# Designing an antibody against a Marinagarivorans OmpA-OmpF porin

The target is an OOP family OmpA-OmpF porin from Marinagarivorans, possibly just one domain of it.

Target sequence: MNYVSINGERYEKRLLDLATTYTTGRGEGELSKKEVLSLITCAKDGMSVTEPELKTLYFIRQNFNFSRAAIELFDAQMLTL

Starting Fv, numbered sequentially along its heavy (H:) and light (L:) chains, with target residues left unprefixed: VH: QVQLKQSDAELVKPGASVKISCKASGYTLIGVLMHWVKQKPEQGLDWIGYINPNTGYTKYNEKFKDKVTLTADKSSSTASMHLNSLTSEDSAVYFCKRILVDADYWGQGTTLTVSS VL: DILMTQSHKFMSTSVGDRVSITCKASQDVSYYLAWYQQKPGRSPKVLIYSATTRYTGVPDRFTGSGSGTDFTLTISNVQSEDLTDYFCQQDLNQLDTFGVGTKLELK

Predicted starting complex, target first:
Amino acid sequence: MNYVSINGERYEKRLLDLATTYTTGRGEGELSKKEVLSLITCAKDGMSVTEPELKTLYFIRQNFNFSRAAIELFDAQMLTL
Amino acid sequence: QVQLKQSDAELVKPGASVKISCKASGYTLIGVLMHWVKQKPEQGLDWIGYINPNTGYTKYNEKFKDKVTLTADKSSSTASMHLNSLTSEDSAVYFCKRILVDADYWGQGTTLTVSS
Amino acid sequence: DILMTQSHKFMSTSVGDRVSITCKASQDVSYYLAWYQQKPGRSPKVLIYSATTRYTGVPDRFTGSGSGTDFTLTISNVQSEDLTDYFCQQDLNQLDTFGVGTKLELK
């Protein structure tokens, strides 16, 4: 299954799973720059980013914690998509 | 059917503290941030900050960091905003909100009146 | 802080008209701009995110445009229910600030 459904909207499961993994455990619960690059690379997977992937990246942006450096990188990377 | 239910209006004296609560229902996704916003009449909206209710991690607008403390109780699905050392400038409507792809969801607002 | 300026606090229009509400950021916020509607006594409701993307269920008559520092919300074929308050909001780097709002009134 490539999706998870939240309030009737479909999201890319692999991106949500990565973000969840990166923000749980011992750390501050924040996405780091390295983890942001991993998310973006996963979304690209050598191809154009799909609409479900863009929606999922935007959801992650609005609903997960980022370090200051990470959110700056994330927002810059989103412009290239 | 995400719903955010906020605590009732408060009338308090200067110098006191108050807690405004926001109970979430119809939603269980881990990692979803709860945002808080202040609205004064004629002055628009001020973003206060957010809390991750599952980890307790917070981020605050610098303007509010000495005024506001955000907490959450995962077991009751309730986020709370604690305001200290109240003055008349704190009189406002306070909203909690969550952002989803299909829409944002706002509590009904809690009116705080600070009056001597 | 990034200041969001809505130069007109009040704008007058008529039902059926086309109106444009402007918002200017004090620095480049790229596409990280949202538009909100708020009716009296109600919570705000988001209309547009990422400068141009309508949320599900928002009527076609609401159009967002612009990027960088200059943004516009255009309402075509204004309806009576549209005669209310509109706020812009930037959220670059999750550091949100709002404009003071524009009230759309009957001419």
């Amino acid at each position: 299954m490539n999706y998870v459904s939240i309030n009737g909207e479909r999201y890319e499961k692999r991106l949500l799973d990565l973000a969840t993994t990166y923000t749980t455990g011992r750390g501050e619960g924040e996405l780091s720059k390295k983890e942001v690059l991993s998310l973006i690379t996963c979304a690209k997977d050598g191809m154009s980013v799909t609409e479900p992937e863009l929606k999922t990246l935007y959801f992650i942006r609005q609903n997960f914690n980022f370090s200051r450096a990470a959110i700056e990188l994330f927002d810059a990377q989103m412009l290239t998509l | 059917q995400v719903q955010l239910k906020q605590s009732d209006a408060e009338l308090v004296k200067p110098g006191a503290s108050v807690k405004i609560s926001c109970k979430a229902s119809g939603y269980t996704l881990i990692g979803v941030l709860m945002h808080w916003v202040k609205q004064k009449p004629e002055q628009g909206l001020d973003w206060i900050g957010y809390i991750n209710p599952n980890t307790g991690y917070t981020k605050y607008n610098e303007k509010f960091k000495d005024k506001v403390t955000l907490t959450a109780d995962k077991s009751s699905s309730t986020a709370s905003m604690h305001l200290n050392s109240l003055t008349s400038e704190d009189s406002a409507v306070y909203f909690c909100k969550r952002i989803l792809v299909d829409a944002d969801y706002w509590g009904q607002g809690t009116t705080l009146t600070v009056s001597s | 802080d990034i200041l969001m300026t809505q130069s007109h606090k009040f704008m007058s229009t008529s039902v059926g008209d086309r109106v444009s509400i402007t918002c200017k950021a004090s620095q480049d916020v790229s596409y990280y701009l949202a538009w909100y509607q708020q009716k009296p006594g109600r919570s705000p409701k988001v209309l547009i995110y990422s400068a141009t993307t309508r949320y599900t269920g928002v009527p076609d008559r609401f159009t967002g445009s612009g990027s960088g520092t200059d943004f516009t919300l255009t309402i075509s074929n204004v309806q009576s229910e549209d005669l209310t308050d509109y706020f812009c909001q930037q959220d670059l780097n999750q550091l949100d600030t709002f404009g003071v709002g524009t009230k759309l009134e009957l001419k």

All structures and outcomes here are computed, and none has been confirmed by experiment.

## H:L29Y + H:G31E

H:L29 rests against I6 and F59, while H:G31 only grazes N63 and F64. What happens when both CDR-H1 residues grow?

Prediction: Binding is stronger, and both replacements are kept. H:Y29 packs against V4, I6 and L16 and hydrogen-bonds to D17, while H:E31 finds no steady partner. Tyrosine plausibly suits a greasy patch with an acidic edge, though this variant cannot separate the two replacements.

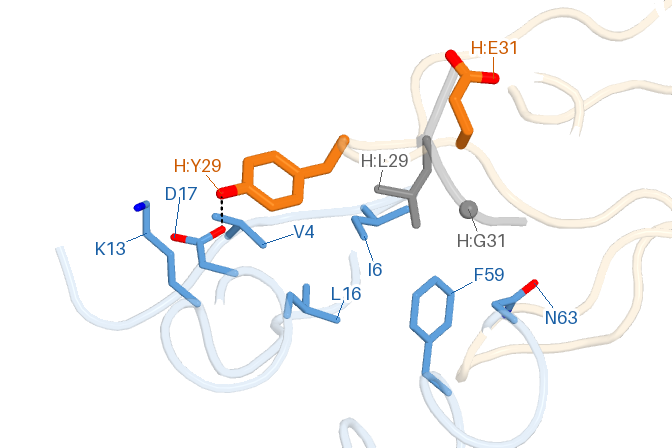
H:L29Y + H:G31E near V4, I6, L16, D17 and F59, with old side chains gray, new ones orange and target residues blue. Throughout, dashed lines are the polar contacts of just the one model drawn; the text follows the consensus of the predictions, so the two can differ.

## L:Y55L

In CDR-L2, L:Y55 hydrogen-bonds to Y58. Can leucine stand in?

Prediction: Binding is about the same, so the tyrosine stays. L:L55 makes no lasting contact, and H:D102 trades its hydrogen bond to N7 for a salt bridge with K55, close to the like-charged E9. Gains and losses may cancel.

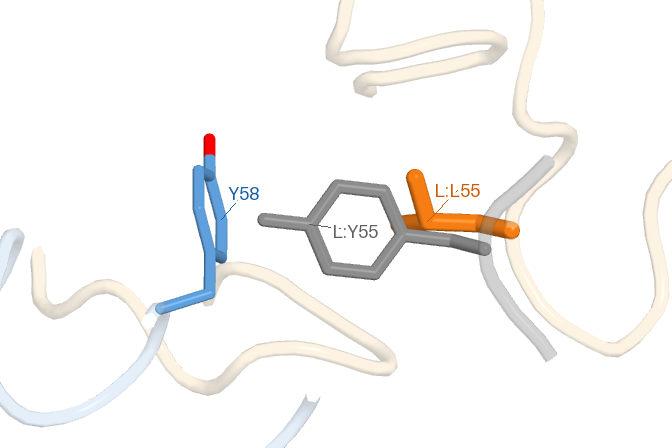
L:Y55L beside Y58.

## H:L33F

H:L33 in CDR-H1 touches only N63, through packing and a backbone hydrogen bond. How does an aromatic ring fare here?

Prediction: Binding is much stronger, making this the best design so far. H:F33 retains the backbone bond and spreads across Q62, N63, F64 and N65. Its broad face probably covers this helix end better than leucine does, outweighing H:Y57's lost contact with E30.

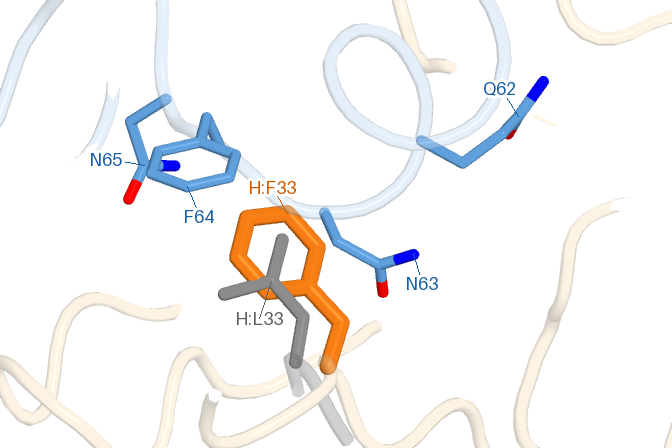
H:L33F with Q62, N63, F64 and N65.

## L:Y32A

L:Y32 in CDR-L1 lies against R61 and D75 and hydrogen-bonds to the latter. What does trimming it to alanine do?

Prediction: The variant binds more strongly and is carried forward. L:A32 hardly reaches R61, while L:N93 picks up packing against R68. Removing the ring may let the light chain settle more comfortably, but the contacts alone do not explain the gain.

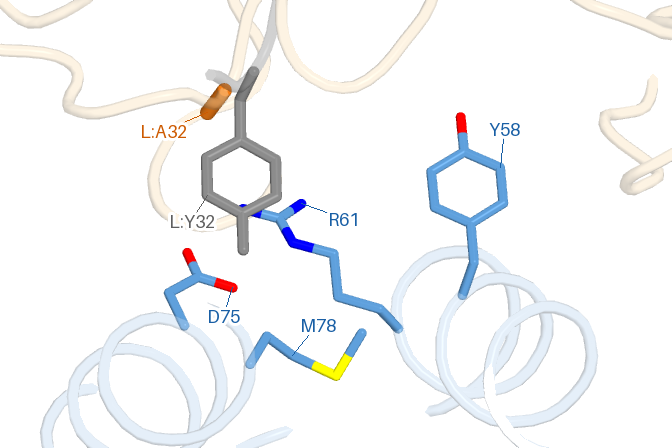
L:Y32A near Y58, R61, D75 and M78.

## L:Q94F

L:Q94 in CDR-L3 hydrogen-bonds to the backbone of R61 and F64 and packs against I71. Does phenylalanine suit this spot?

Prediction: Binding is far weaker, and glutamine stays. L:F94 meets F66, but both hydrogen bonds vanish, as does the contact between L:N93 and R68. The ring likely leaves the target's backbone groups without a polar partner.

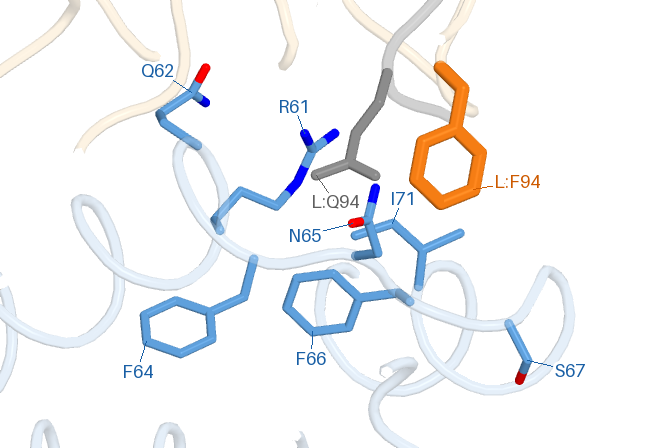
L:Q94F among R61, F64, F66 and I71.

## H:I99V

H:I99 in CDR-H3 packs against Q62, and its backbone hydrogen-bonds to N63. Does one carbon fewer matter?

Prediction: Binding barely changes, and isoleucine is retained. H:V99 preserves both interactions and also touches Y58, so either branched side chain seems adequate.

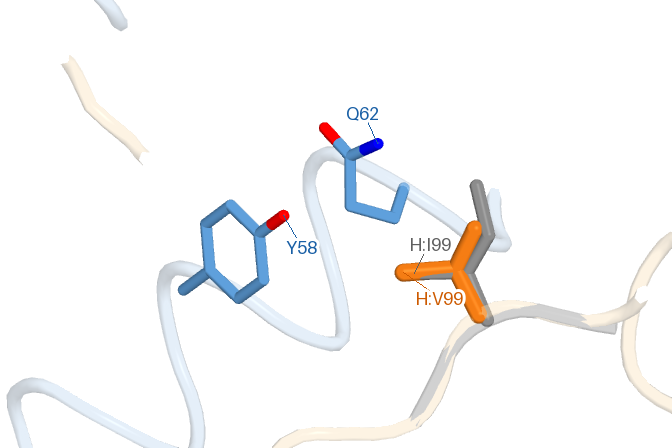
H:I99V next to Y58 and Q62.

## H:N52K

H:N52 in CDR-H2 hydrogen-bonds to N65. What comes of a longer, positively charged side chain?

Prediction: Much weaker binding rules this variant out. H:K52 merely skims T23, G29 and N63 through N65, and farther away H:V2 loses N7 and H:Y29 loses V4. Lysine is probably too long to reproduce the close pairing of two amides.

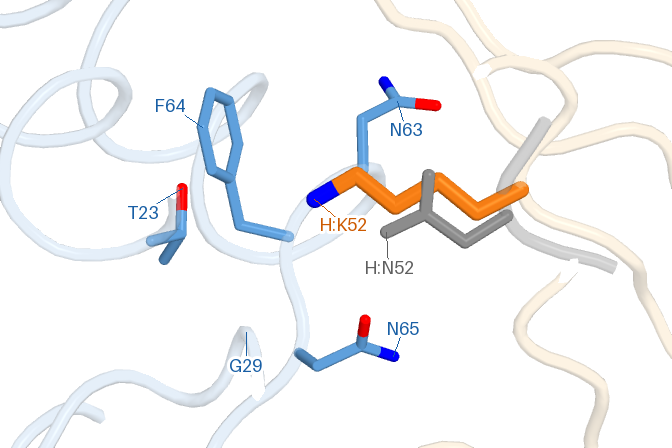
H:N52K with T23, G29, N63, F64 and N65.

## H:F33L

H:F33 spans Q62 through N65. With alanine now at L:32, how does a return to leucine play out?

Prediction: Binding is weaker, so phenylalanine remains. H:L33 again reaches only N63, supporting the idea that the ring's wider coverage matters.

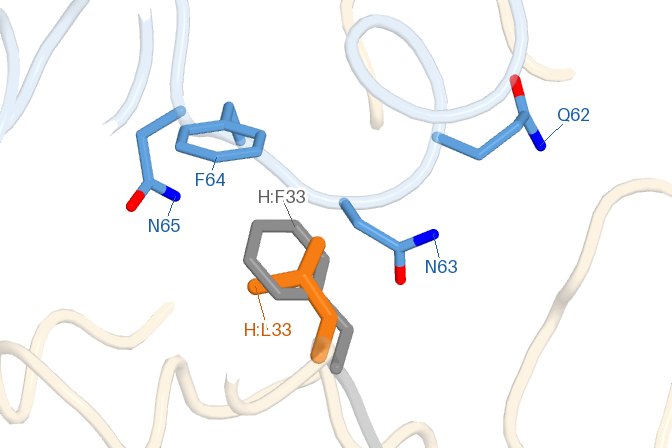
H:F33L against Q62, N63, F64 and N65.

## H:Y50W + L:T56Q

H:Y50 in CDR-H2 hydrogen-bonds to N65, while L:T56 in CDR-L2 sits just within reach of E9 and K55. What do larger residues bring?

Prediction: Binding is essentially unchanged, and neither replacement is adopted. H:W50 gives up the hydrogen bond, L:Q56 stays peripheral, and H:V101 slips off E9. The bond from H:Y50 may be dispensable, although the two replacements could mask each other.

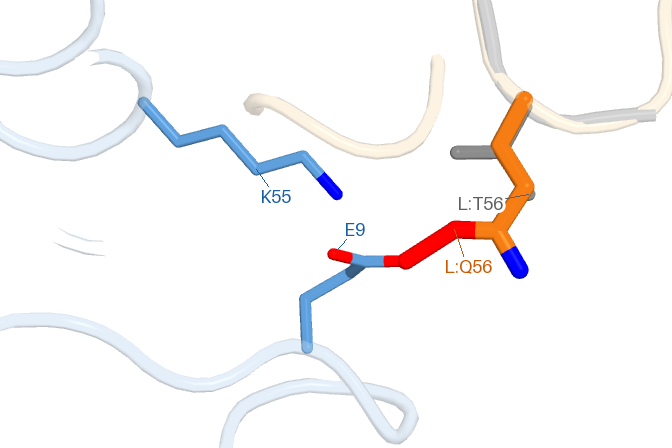
L:T56Q near E9 and K55.

## H:N52R + H:D102N

H:N52 pairs with N65, while H:D102 in CDR-H3 hydrogen-bonds to N7 and lies against E9. How does the interface respond to adding a positive charge and removing a negative one?

Prediction: Binding becomes much weaker, and the pair is dropped. H:R52 bonds to T23 instead of N65, whereas H:N102 still touches E9 and bonds to the backbone of N7. The earlier lysine result makes arginine the likelier cause, but neither replacement is tested alone.

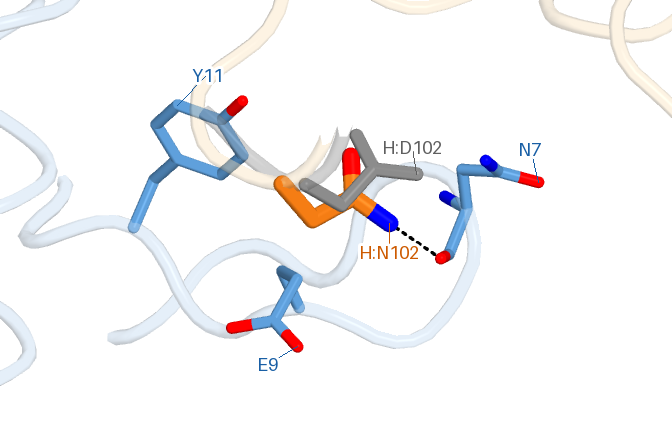
H:D102N beside N7, E9 and Y11.

## L:Q94M

L:Q94 holds the backbone of R61 and F64 and touches I71. Can methionine, similar in size and flexibility, do that job?

Prediction: The variant binds far more weakly and is set aside. L:M94 packs against Q62 without either hydrogen bond. Together with the phenylalanine result, this suggests the position needs glutamine's amide, and that similar size is not enough.

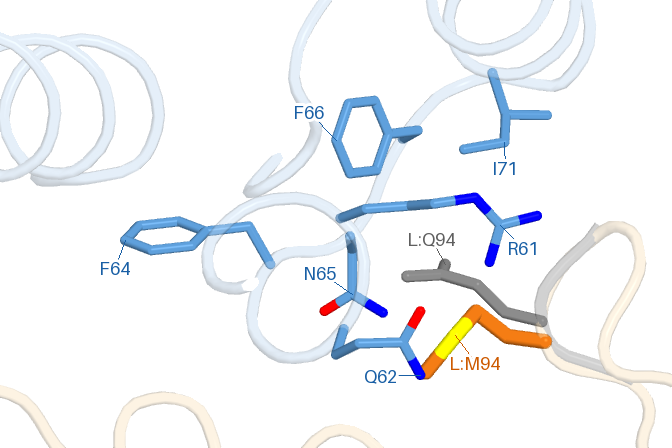
L:Q94M with R61, Q62, F64 and I71.

## H:I30R

H:I30 in CDR-H1 leans on F64. What if it becomes arginine?

Prediction: Binding is weaker, so isoleucine stays. H:R30 still packs against F64 but gains no salt bridge, and H:V101 loses contact with E9. An unpaired charge beside an aromatic ring may be the cost.

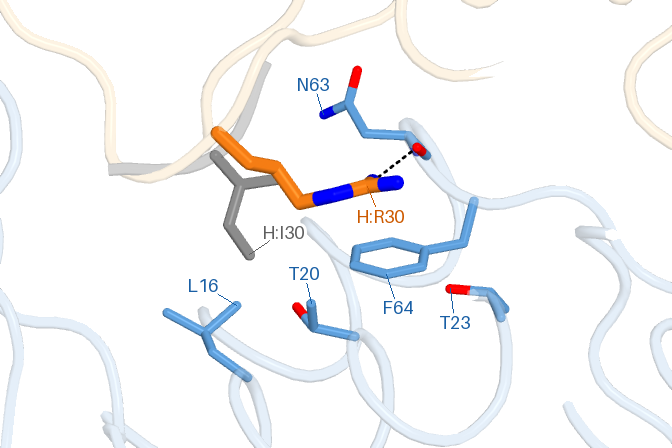
H:I30R near L16, T20, T23 and F64.

## H:Y29F + L:N93V

H:Y29 packs against V4, I6, K13 and L16 and hydrogen-bonds to D17. L:N93 in CDR-L3 touches R68. What follows when both lose their polar groups?

Prediction: Binding is far weaker, and both replacements are discarded. The model cannot place this variant on the target with confidence, so its contacts are unknown. Phenylalanine lacks the hydroxyl that meets D17, but either replacement could be responsible.

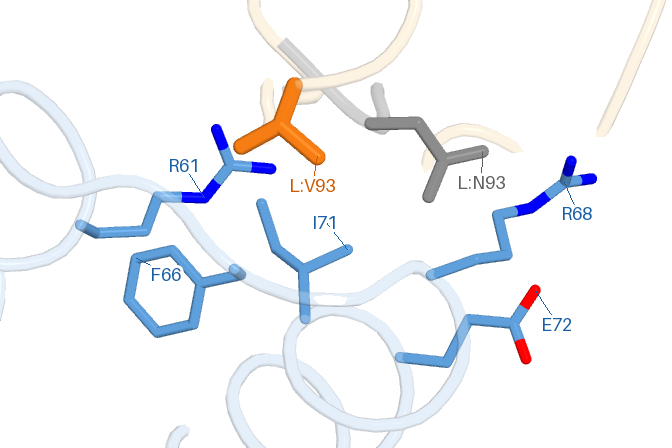
L:N93V near R68, I71 and E72, with the variant laid onto the earlier design's pose.

## H:F33L + L:Y49D

H:F33 covers Q62 through N65, and the framework residue L:Y49 rests on Y58. How does the design do with leucine and aspartate in place of these rings?

Prediction: Binding comes out much weaker, and both rings stay. H:L33 contacts only N63, L:D49 has no stable partner, and H:Y29 lets go of I6 and L16. H:F33L alone costs less, so removing the ring from Y58 probably adds to the loss.

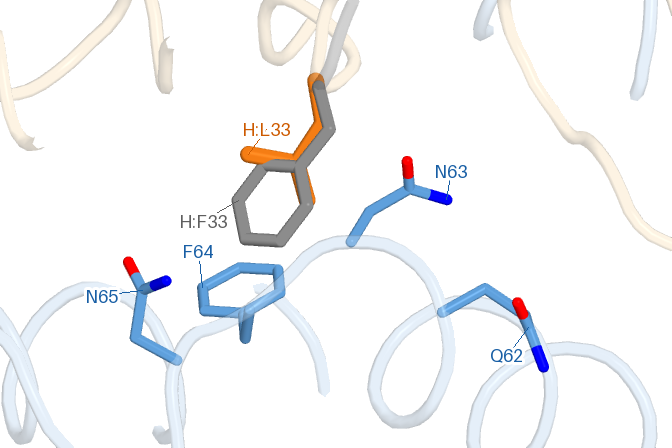
H:F33L beside Q62, N63, F64 and N65.

## L:S50L

L:S50 in CDR-L2 makes only glancing contact with Y58. What does a bulkier, hydrophobic residue do here?

Prediction: Weaker binding leaves serine in place. L:L50 packs against Y58 and M78, while I71 shifts its contact from L:Q94 to L:N93. The added bulk may nudge the light chain, though the contacts give no clear cause.

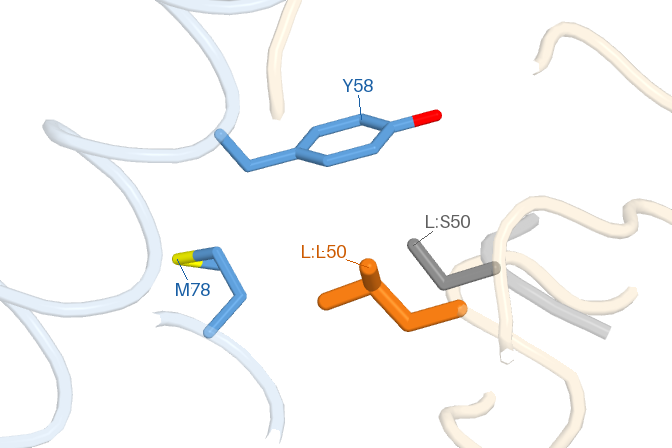
L:S50L with Y58 and M78.

## The final design

The best design overall carries H:L29Y + H:G31E + H:L33F + L:Y32A. It has a confidently modelled interface and much stronger predicted binding than the starting antibody.

Final sequences: VH: QVQLKQSDAELVKPGASVKISCKASGYTYIEVFMHWVKQKPEQGLDWIGYINPNTGYTKYNEKFKDKVTLTADKSSSTASMHLNSLTSEDSAVYFCKRILVDADYWGQGTTLTVSS VL: DILMTQSHKFMSTSVGDRVSITCKASQDVSYALAWYQQKPGRSPKVLIYSATTRYTGVPDRFTGSGSGTDFTLTISNVQSEDLTDYFCQQDLNQLDTFGVGTKLELK

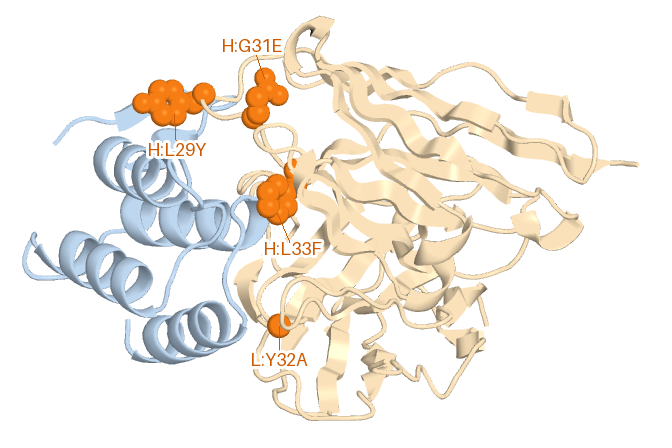
The final complex, with the target pale blue, the binder pale orange and side chains that differ from the start as orange spheres.

## What this target wants

The predictions center on the helix end and loop from R61 to N65. They favor a broad aromatic ring at H:33, a short amide at H:52 facing N65, and glutamine at L:94 to meet the target's backbone. Isoleucine suits H:30 against F64, and either isoleucine or valine serves at H:99. L:D91 forms a salt bridge with R61, though no variant tests it.

Elsewhere, the predictions lean toward tyrosine at H:29, between V4, I6, L16 and D17, and at L:49 against Y58, with both preferences inferred from paired replacements. They favor small side chains at L:32 and L:50, and disfavor long cationic residues at H:30 and H:52 and nonpolar ones at L:94. Above all, they favor keeping the close polar pairings around F64 and N65 over simply adding contact.